Designing an antibody against a probable Fe(2+)-trafficking protein

The surface this antibody covers is a proline-rich loop flanked by helices that carry polar and charged side chains. It belongs to a probable Fe(2+)-trafficking protein from Betaproteobacteria.

Target sequence: MGKMINCIKLGVESEGLDFPPVPGELGQKILDNVSKEAWQAWLKQQTMIINENRLNLSEEAARKYLRQQMEYYFFAGK

Starting antibody variable domains: VH: EVQLVESGGGLVQPGGSLRLSCAASEFTFSSYDMSWVRQAPGKGLEWVSVIGKRDWTYYADSVKGRFTISRDSSKNTLYLQMNSLRAEDTAVYYCARGGTDGYLDYWGQGTLVTVSS VL: DIQMTQPPSPLFASVGDRVTITCRASQSVDDYLAWYQQKPGKAPKLLIYKASTLQSGVPSRFSGSGSETEFTLTISSLQPDDFATYYCQQGFTLPATFGQGTKVEIK

The two are predicted to dock like this:
């Protein structure tokens, strides 16, 4: 069971993730500020972005674009 | 310079328990992820567990439910509680600094755990 | 889990040789790839992190390259101190995983 955190996306206290979902400082920031529910919603959004833009994840540019989209999704205005 | 010193290894029978310690110095212990990595005699490296700087934990499937990683930042000490030990747990256990950033920058010299009847 | 493969075998080399050690990931690990050196009876030592960044205090004859699934550690001119076992390790997803190791032995 994840620690209760104040979810920056949902605006309410909610159950957080059990461990960082990505490496580095971004992973820690997500662990501290993004709930399990919000993370699952992002995974659905990510799939839509990949399909709609026909992203090839073997390409560095596509992966950088997705990381930028993830950061925007959770932390826009920061 | 960063120093990591493991202790607590020894000979233990199958089904037994053992607690490893890792004394850390020369860095702010609470600011880093810490890992345990093991190496069976003559074999390669196997990651065992990590504790994050916010005290989240993750375990290799081979030890999940039997091993518990913890730390006491007031003593700059990392722990590995090993329960229900099996012969395949026989290894040198290394304490290492790192985890989330994807690499382990400092390692202790290891402590040998032998699980044998 | 992400599997890391180093072609298993002693790699025989002589002092002065250019030595190349490869590592393959079962799926993309971006550049979250580290290389370690280990000598008998000693702990591993970090050489390279983030695929190509040299750890402080490591001789410049060591270099790393690659990304995604294919990575290479290169020793430009092998020295006597470099006979050791080399491990790659991915840190992209938990659990962290190591290659089986490549032992560099005197020819």
């Amino acid at each position: 069971m994840g620690k209760m955190i104040n979810c920056i996306k949902l605006g309410v206290e909610s159950e957080g993730l059990d461990f960082p979902p990505v490496p580095g400082e971004l992973g820690q920031k997500i662990l501290d500020n993004v709930s399990k529910e919000a993370w699952q919603a992002w995974l659905k959004q990510q799939t839509m972005i990949i399909n709609e833009n026909r992203l090839n994840l073997s390409e560095e540019a596509a992966r950088k674009y997705l990381r930028q989209q993830m950061e925007y999704y959770f932390f826009a205005g920061k | 310079e960063v120093q990591l010193v493991e202790s607590g290894g020894g000979l233990v029978q199958p089904g037994g328990s053992l607690r490893l310690s890792c004394a850390a110095s020369e860095f702010t212990f609470s600011s880093y992820d810490m890992s345990w990595v093991r190496q069976a005699p003559g074999k390669g490296l196997e990651w065992v567990s990590v504790i994050g700087k916010r005290d989240w934990t993750y375990y290799a499937d081979s030890v999940k439910g039997r091993f518990t990683i913890s730390r006491d930042s007031s003593k700059n000490t990392l722990y590995l509680q090993m329960n229900s030990l099996r012969a395949e747990d026989t290894a040198v256990y290394y304490c290492a600094r790192g985890g989330t950033d994807g690499y382990l920058d400092y390692w202790g010299q290891g402590t040998l755990v032998t699980v044998s009847s | 889990d992400i599997q890391m493969t180093q072609p298993p075998s002693p790699l025989f080399a002589s002092v002065g040789d250019r030595v190349t050690i490869t590592c393959r990931a079962s799926q993309s690990v971006d550049d979250y790839l580290a290389w370690y050196q280990q000598k008998p009876g000693k702990a591993p030592k970090l050489l390279i992190y983030k695929a190509s960044t040299l750890q402080s205090g490591v001789p410049s004859r060591f270099s790393g390259s690659g990304s995604e699934t294919e990575f290479t550690l290169t020793i430009s001119s092998l020295q006597p101190d470099d006979f050791a076992t080399y491990y790659c390790q991915q840190g992209f997803t938990l659990p962290a995983t190591f290659g089986q190791g490549t032992k560099v032995e005197i020819k």

The prefixes H: and L: mark the antibody's heavy and light chains, each numbered sequentially, and residues without a prefix belong to the target. Every structure and effect on binding here is a computed, presumably reasonable guess, and none has been measured.

At the start, H:Trp56, H:Tyr58 and L:Leu94 gather around Phe19 of the target loop, while L:Tyr32 and L:Phe92 rest on Pro23. On the helices, H:Arg54 forms a salt bridge with Asp32, and L:Asp30 and L:Glu68 pair with Arg63.

Round 1. What happens on changing L:Tyr32 to Val in CDR-L1?

Result: The design ranks lower. Tyrosine lies against Pro23, whereas valine hardly reaches it. Aromatic faces pair well with proline rings, which probably explains the loss. Tyrosine stays.

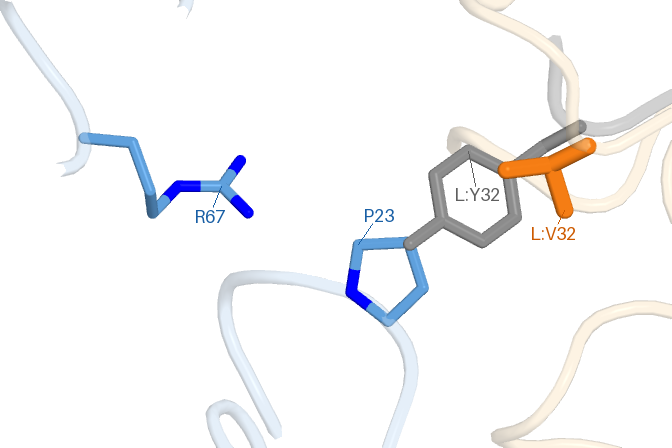
L:Tyr32 to Val near Pro23 and Arg67, with the old side chain gray, the new one orange and target residues blue. Throughout, dashed lines are the polar contacts of just the one model drawn; the description keeps to bonds found in a majority of the models.

Round 2. What about L:Tyr32 to Asp together with L:Phe92 to Leu in CDR-L3?

Result: Predicted affinity is far lower. Both rings that covered Pro23 are gone, and the antibody can no longer be placed reliably. A charge beside nonpolar proline may add to the cost, but the two effects cannot be separated.

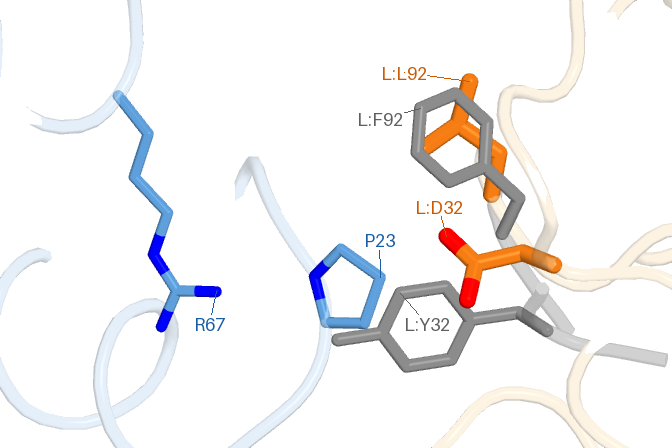
L:Tyr32 to Asp and L:Phe92 to Leu, with Pro23 and Arg67.

Round 3. Does changing H:Asp101 to Glu in CDR-H3 matter?

Result: The ranking is about the same. Either acid only grazes Gly24, so the extra length seems to find no use. Aspartate is retained.

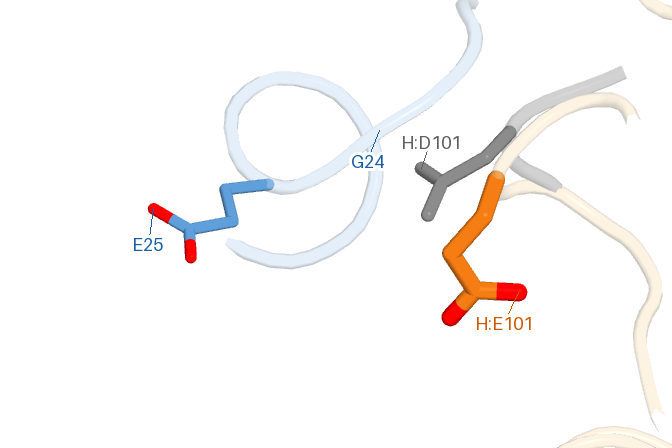
H:Asp101 to Glu beside Gly24 and Glu25.

Round 4. How does L:Phe92 to Arg fare?

Result: It comes out roughly level. Arginine leans on Pro23 as phenylalanine did, suggesting that its long side chain can stand in for the ring. Elsewhere, L:Glu68 gains contact with Ser58. The starting design remains the best so far.

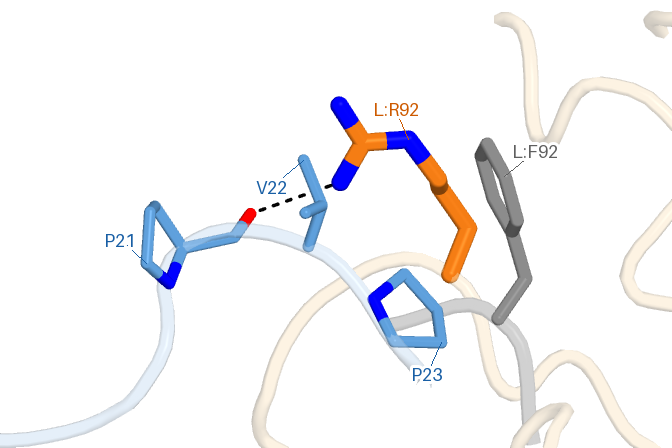
L:Phe92 to Arg with Pro21, Val22 and Pro23.

Round 5. What if H:Arg54 to Leu in CDR-H2 accompanies L:Tyr32 to Trp?

Result: The pair ranks far worse, with no dependable binding position. Leucine cannot keep the salt bridge to Asp32, and tryptophan enlarges the ring that met Pro23. This round alone cannot assign the blame.

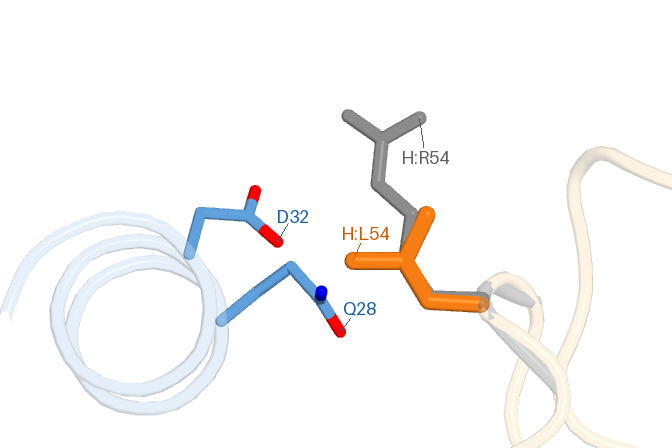
H:Arg54 to Leu laid onto the earlier design's pose, with Gln28 and Asp32.

Round 6. What comes of H:Thr100 to Ile with H:Gly102 to Arg, both in CDR-H3?

Result: Predicted affinity is higher, and both replacements are carried forward. Isoleucine keeps threonine's backbone hydrogen bond to Gly24 but nestles against Gly24 and Glu25 instead of Pro20. Where glycine had no lasting contact, arginine lies against Pro23 and hydrogen bonds to the backbone of Pro20. Proline backbones can accept hydrogen bonds but cannot donate them, so a donor plausibly suits this loop, though either replacement could supply the gain.

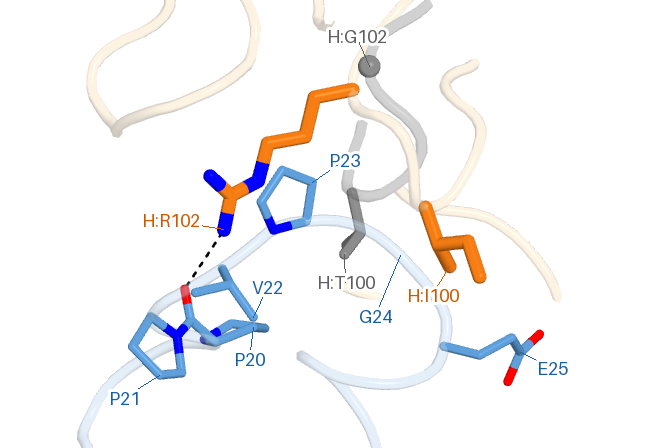
H:Thr100 to Ile and H:Gly102 to Arg along the stretch from Pro20 to Glu25.

Round 7. On this new background, what does L:Tyr32 to Trp do alone?

Result: The ranking hardly moves. Tryptophan keeps the Pro23 contact and extends to Gly24, so a larger ring apparently fits without adding much. Tyrosine stays.

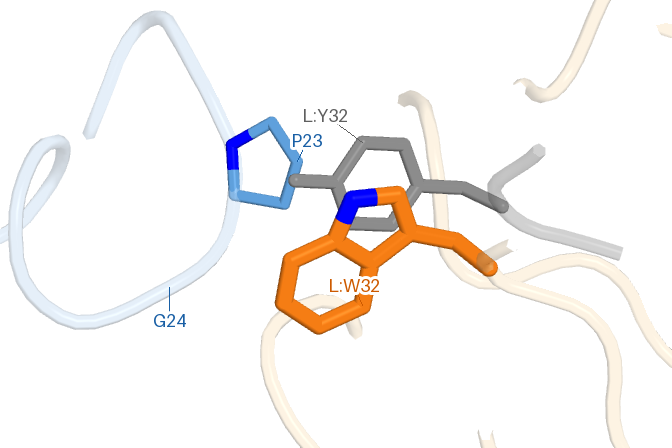
L:Tyr32 to Trp beside Pro23 and Gly24.

Round 8. How about H:Tyr58 to Arg in CDR-H2 plus H:Arg102 to Pro?

Result: This falls far behind in the prediction, and its placement on the target is uncertain. One replacement takes an aromatic partner from Phe19. The other removes the donor to Pro20 and may constrain CDR-H3. Either could be costly.

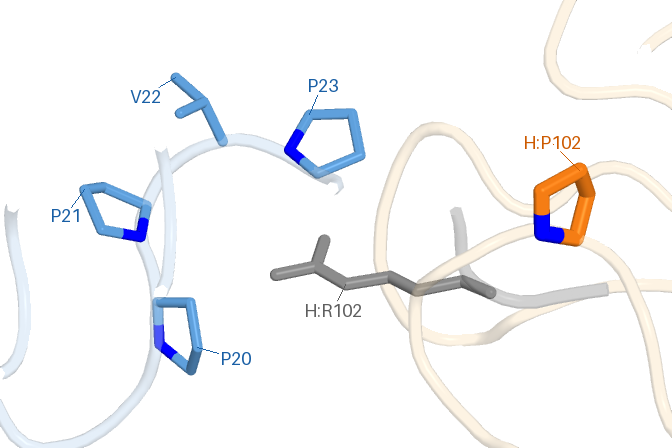
H:Arg102 to Pro with Pro20, Pro21, Val22 and Pro23.

Round 9. What follows from H:Arg102 to Ser with L:Tyr32 to Phe?

Result: The design ranks far lower. Phenylalanine still meets Pro23, but serine loses arginine's hold on Pro20 and Pro23. H:Ile100 also lets go of Gly24 and Glu25, backbone hydrogen bond included, while H:Asp101 settles against Gly24. This suggests that CDR-H3 has shifted.

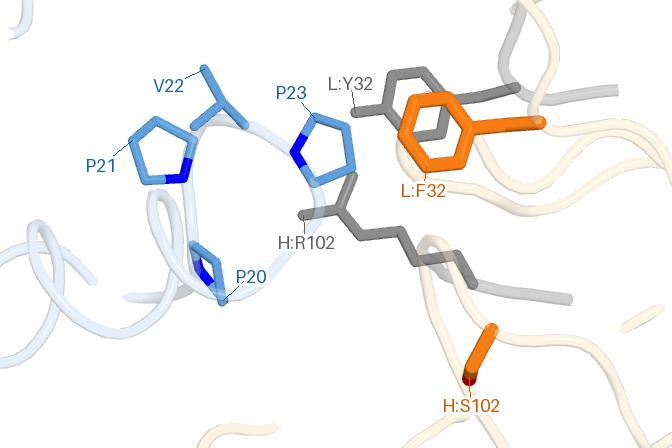
H:Arg102 to Ser and L:Tyr32 to Phe around the loop from Pro20 to Pro23.

Round 10. What is the effect of H:Trp56 to Val in CDR-H2?

Result: Predicted affinity is much lower, and no reliable arrangement emerges. Tryptophan spans Phe19, Pro20 and Leu31, a nonpolar patch where loop meets helix. Valine is probably too small to cover it.

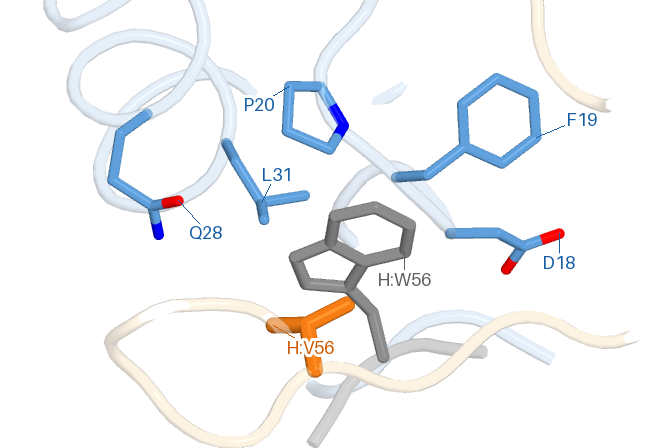
H:Trp56 to Val with Phe19, Pro20, Leu31 and their neighbours.

Round 11. How do H:Ile100 to Tyr and H:Asp101 to Phe fare together?

Result: They rank far worse. Tyrosine keeps isoleucine's contacts and adds Gln28. Phenylalanine only brushes Gly24, where aspartate brushed Pro23 too. These modest differences do not explain so large a drop.

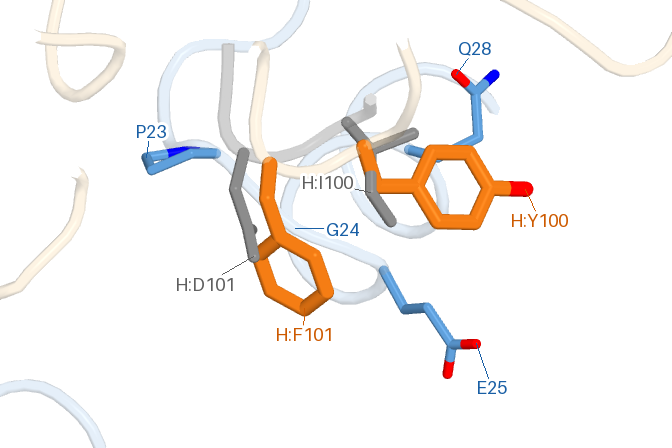
H:Ile100 to Tyr and H:Asp101 to Phe with Pro23, Gly24, Glu25 and Gln28.

Round 12. What does L:Tyr32 to Phe do by itself?

Result: Predicted affinity is essentially unchanged, and tyrosine is kept. Both rings rest on Pro23, so the hydroxyl seems dispensable. That points to the loss of H:Arg102 as the main problem in round 9.

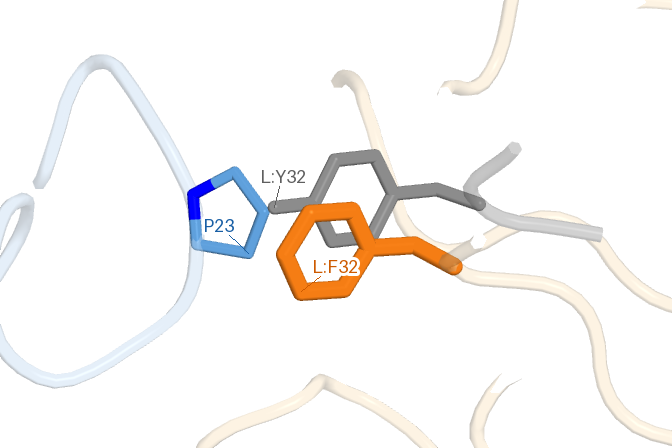
L:Tyr32 to Phe beside Pro23.

Round 13. And H:Arg54 to Leu by itself?

Result: It ranks lower than the best design so far. Arginine lies against Asp32 and pairs with its charge, whereas leucine makes only glancing contact with Lys3. The missing salt bridge is the likely cost.

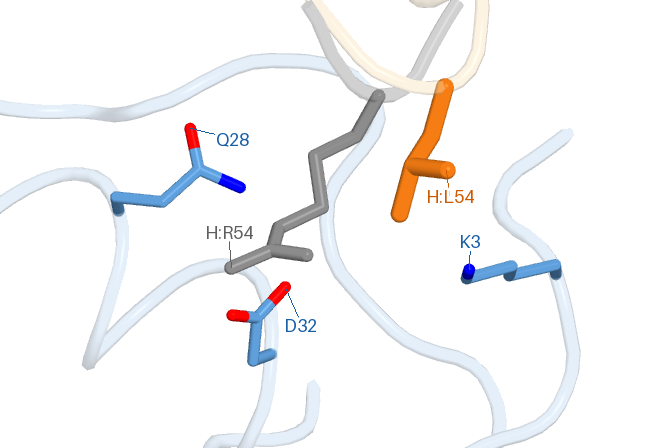
H:Arg54 to Leu with Lys3, Gln28 and Asp32.

Round 14. What happens with H:Phe29 to Val in CDR-H1?

Result: It comes out ahead in the prediction and is adopted. Neither side chain has a steady contact with the target. Elsewhere, H:Arg54 now reaches Leu31 and H:Arg102 adds a hydrogen bond to the backbone of Val22, while H:Lys53 eases away from Gln28. The benefit is presumably indirect, through a resettling of neighbouring loops.

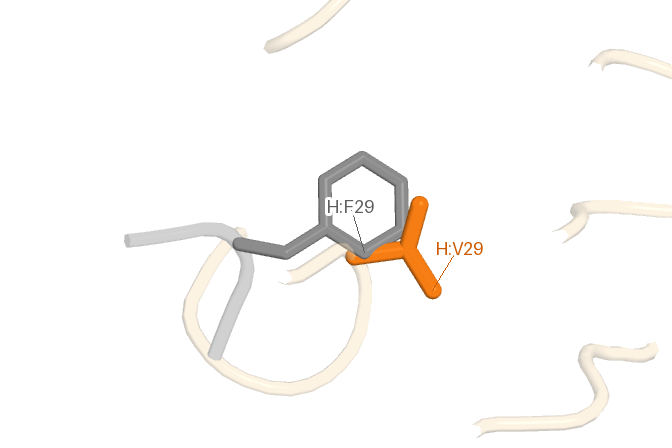
H:Phe29 to Val, with no target residue near enough to draw.

Round 15. Where does H:Tyr58 to Thr land?

Result: It ranks worse. Threonine still touches Phe19, but H:Arg54 loses Leu31 and H:Ile100 loses a contact it has with Gln28. The broad ring may help seat the heavy chain in a way that a small side chain cannot.

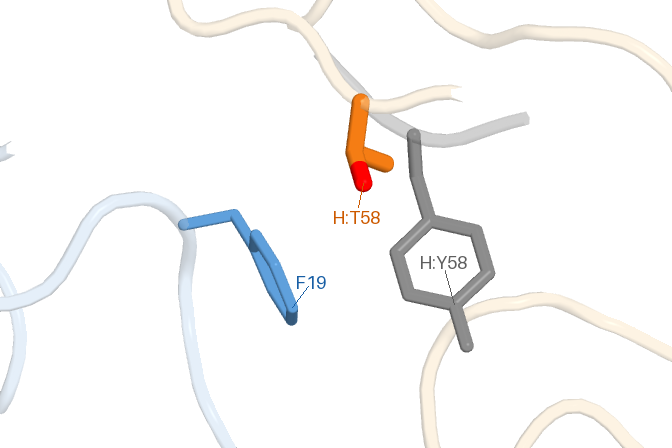
H:Tyr58 to Thr beside Phe19.

Round 16. Does L:Leu94 to Ile in CDR-L3 make a difference?

Result: Predicted affinity is lower. Both isomers contact Phe19. H:Arg54 loses Leu31, while framework residue L:Glu68 gains Ser58 and escapes the nearby like charge of Glu60. These mixed changes offer no clear explanation, though branching nearer the backbone may fit less well.

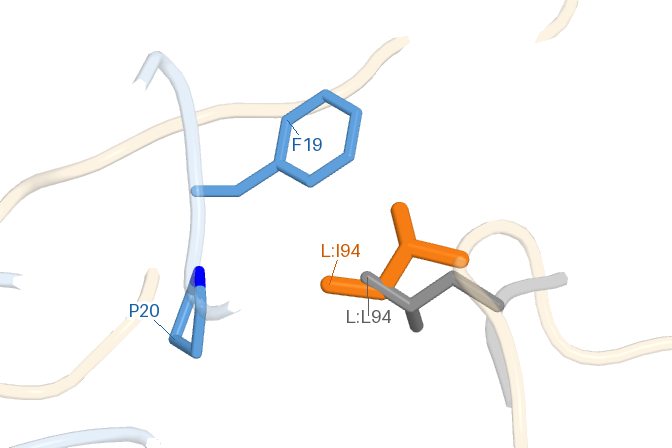
L:Leu94 to Ile with Phe19 and Pro20.

Round 17. What about H:Lys53 to Asn in CDR-H2?

Result: The design ranks higher, and the replacement is kept. Lysine only skims Gln28, whereas asparagine hydrogen bonds to it. A short amide that can both donate and accept seems a better match for glutamine.

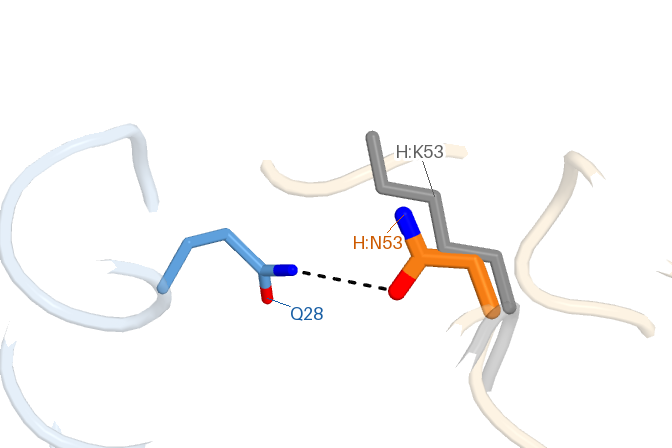
H:Lys53 to Asn beside Gln28.

The best design overall carries H:Phe29 to Val, H:Lys53 to Asn, H:Thr100 to Ile and H:Gly102 to Arg, with the light chain unchanged. It ranks far better than the start, and its interface is predicted with moderate confidence.

Final sequence: VH: EVQLVESGGGLVQPGGSLRLSCAASEFTVSSYDMSWVRQAPGKGLEWVSVIGNRDWTYYADSVKGRFTISRDSSKNTLYLQMNSLRAEDTAVYYCARGGIDRYLDYWGQGTLVTVSS VL: DIQMTQPPSPLFASVGDRVTITCRASQSVDDYLAWYQQKPGKAPKLLIYKASTLQSGVPSRFSGSGSETEFTLTISSLQPDDFATYYCQQGFTLPATFGQGTKVEIK

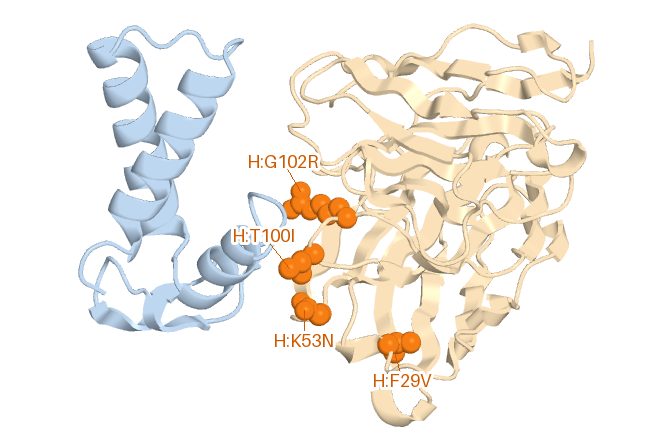
The final complex, with the target pale blue, the antibody pale orange and side chains that differ from the start as orange spheres.

The predictions favor a binder that covers the target loop's nonpolar side chains while hydrogen bonding to its backbone. Around Phe19, that means the rings of H:Trp56 and H:Tyr58, along with L:Leu94. At Pro23, it means an aromatic at L:32, where Tyr, Phe and Trp do about equally well, and Phe or Arg at L:92. H:Arg102 bonds to the backbone of Pro20 and Val22, and its companion H:Ile100 holds Gly24.

On the adjoining helix, the predictions prefer matched polar partners: H:Asn53 for Gln28 and positively charged H:Arg54 for Asp32. Away from the contact surface, they favor valine over phenylalanine at H:29. They argue against small side chains at H:56, H:58 or L:32, giving up the arginine at H:54 or H:102, isoleucine at L:94, and placing aromatics at H:100 and H:101 together.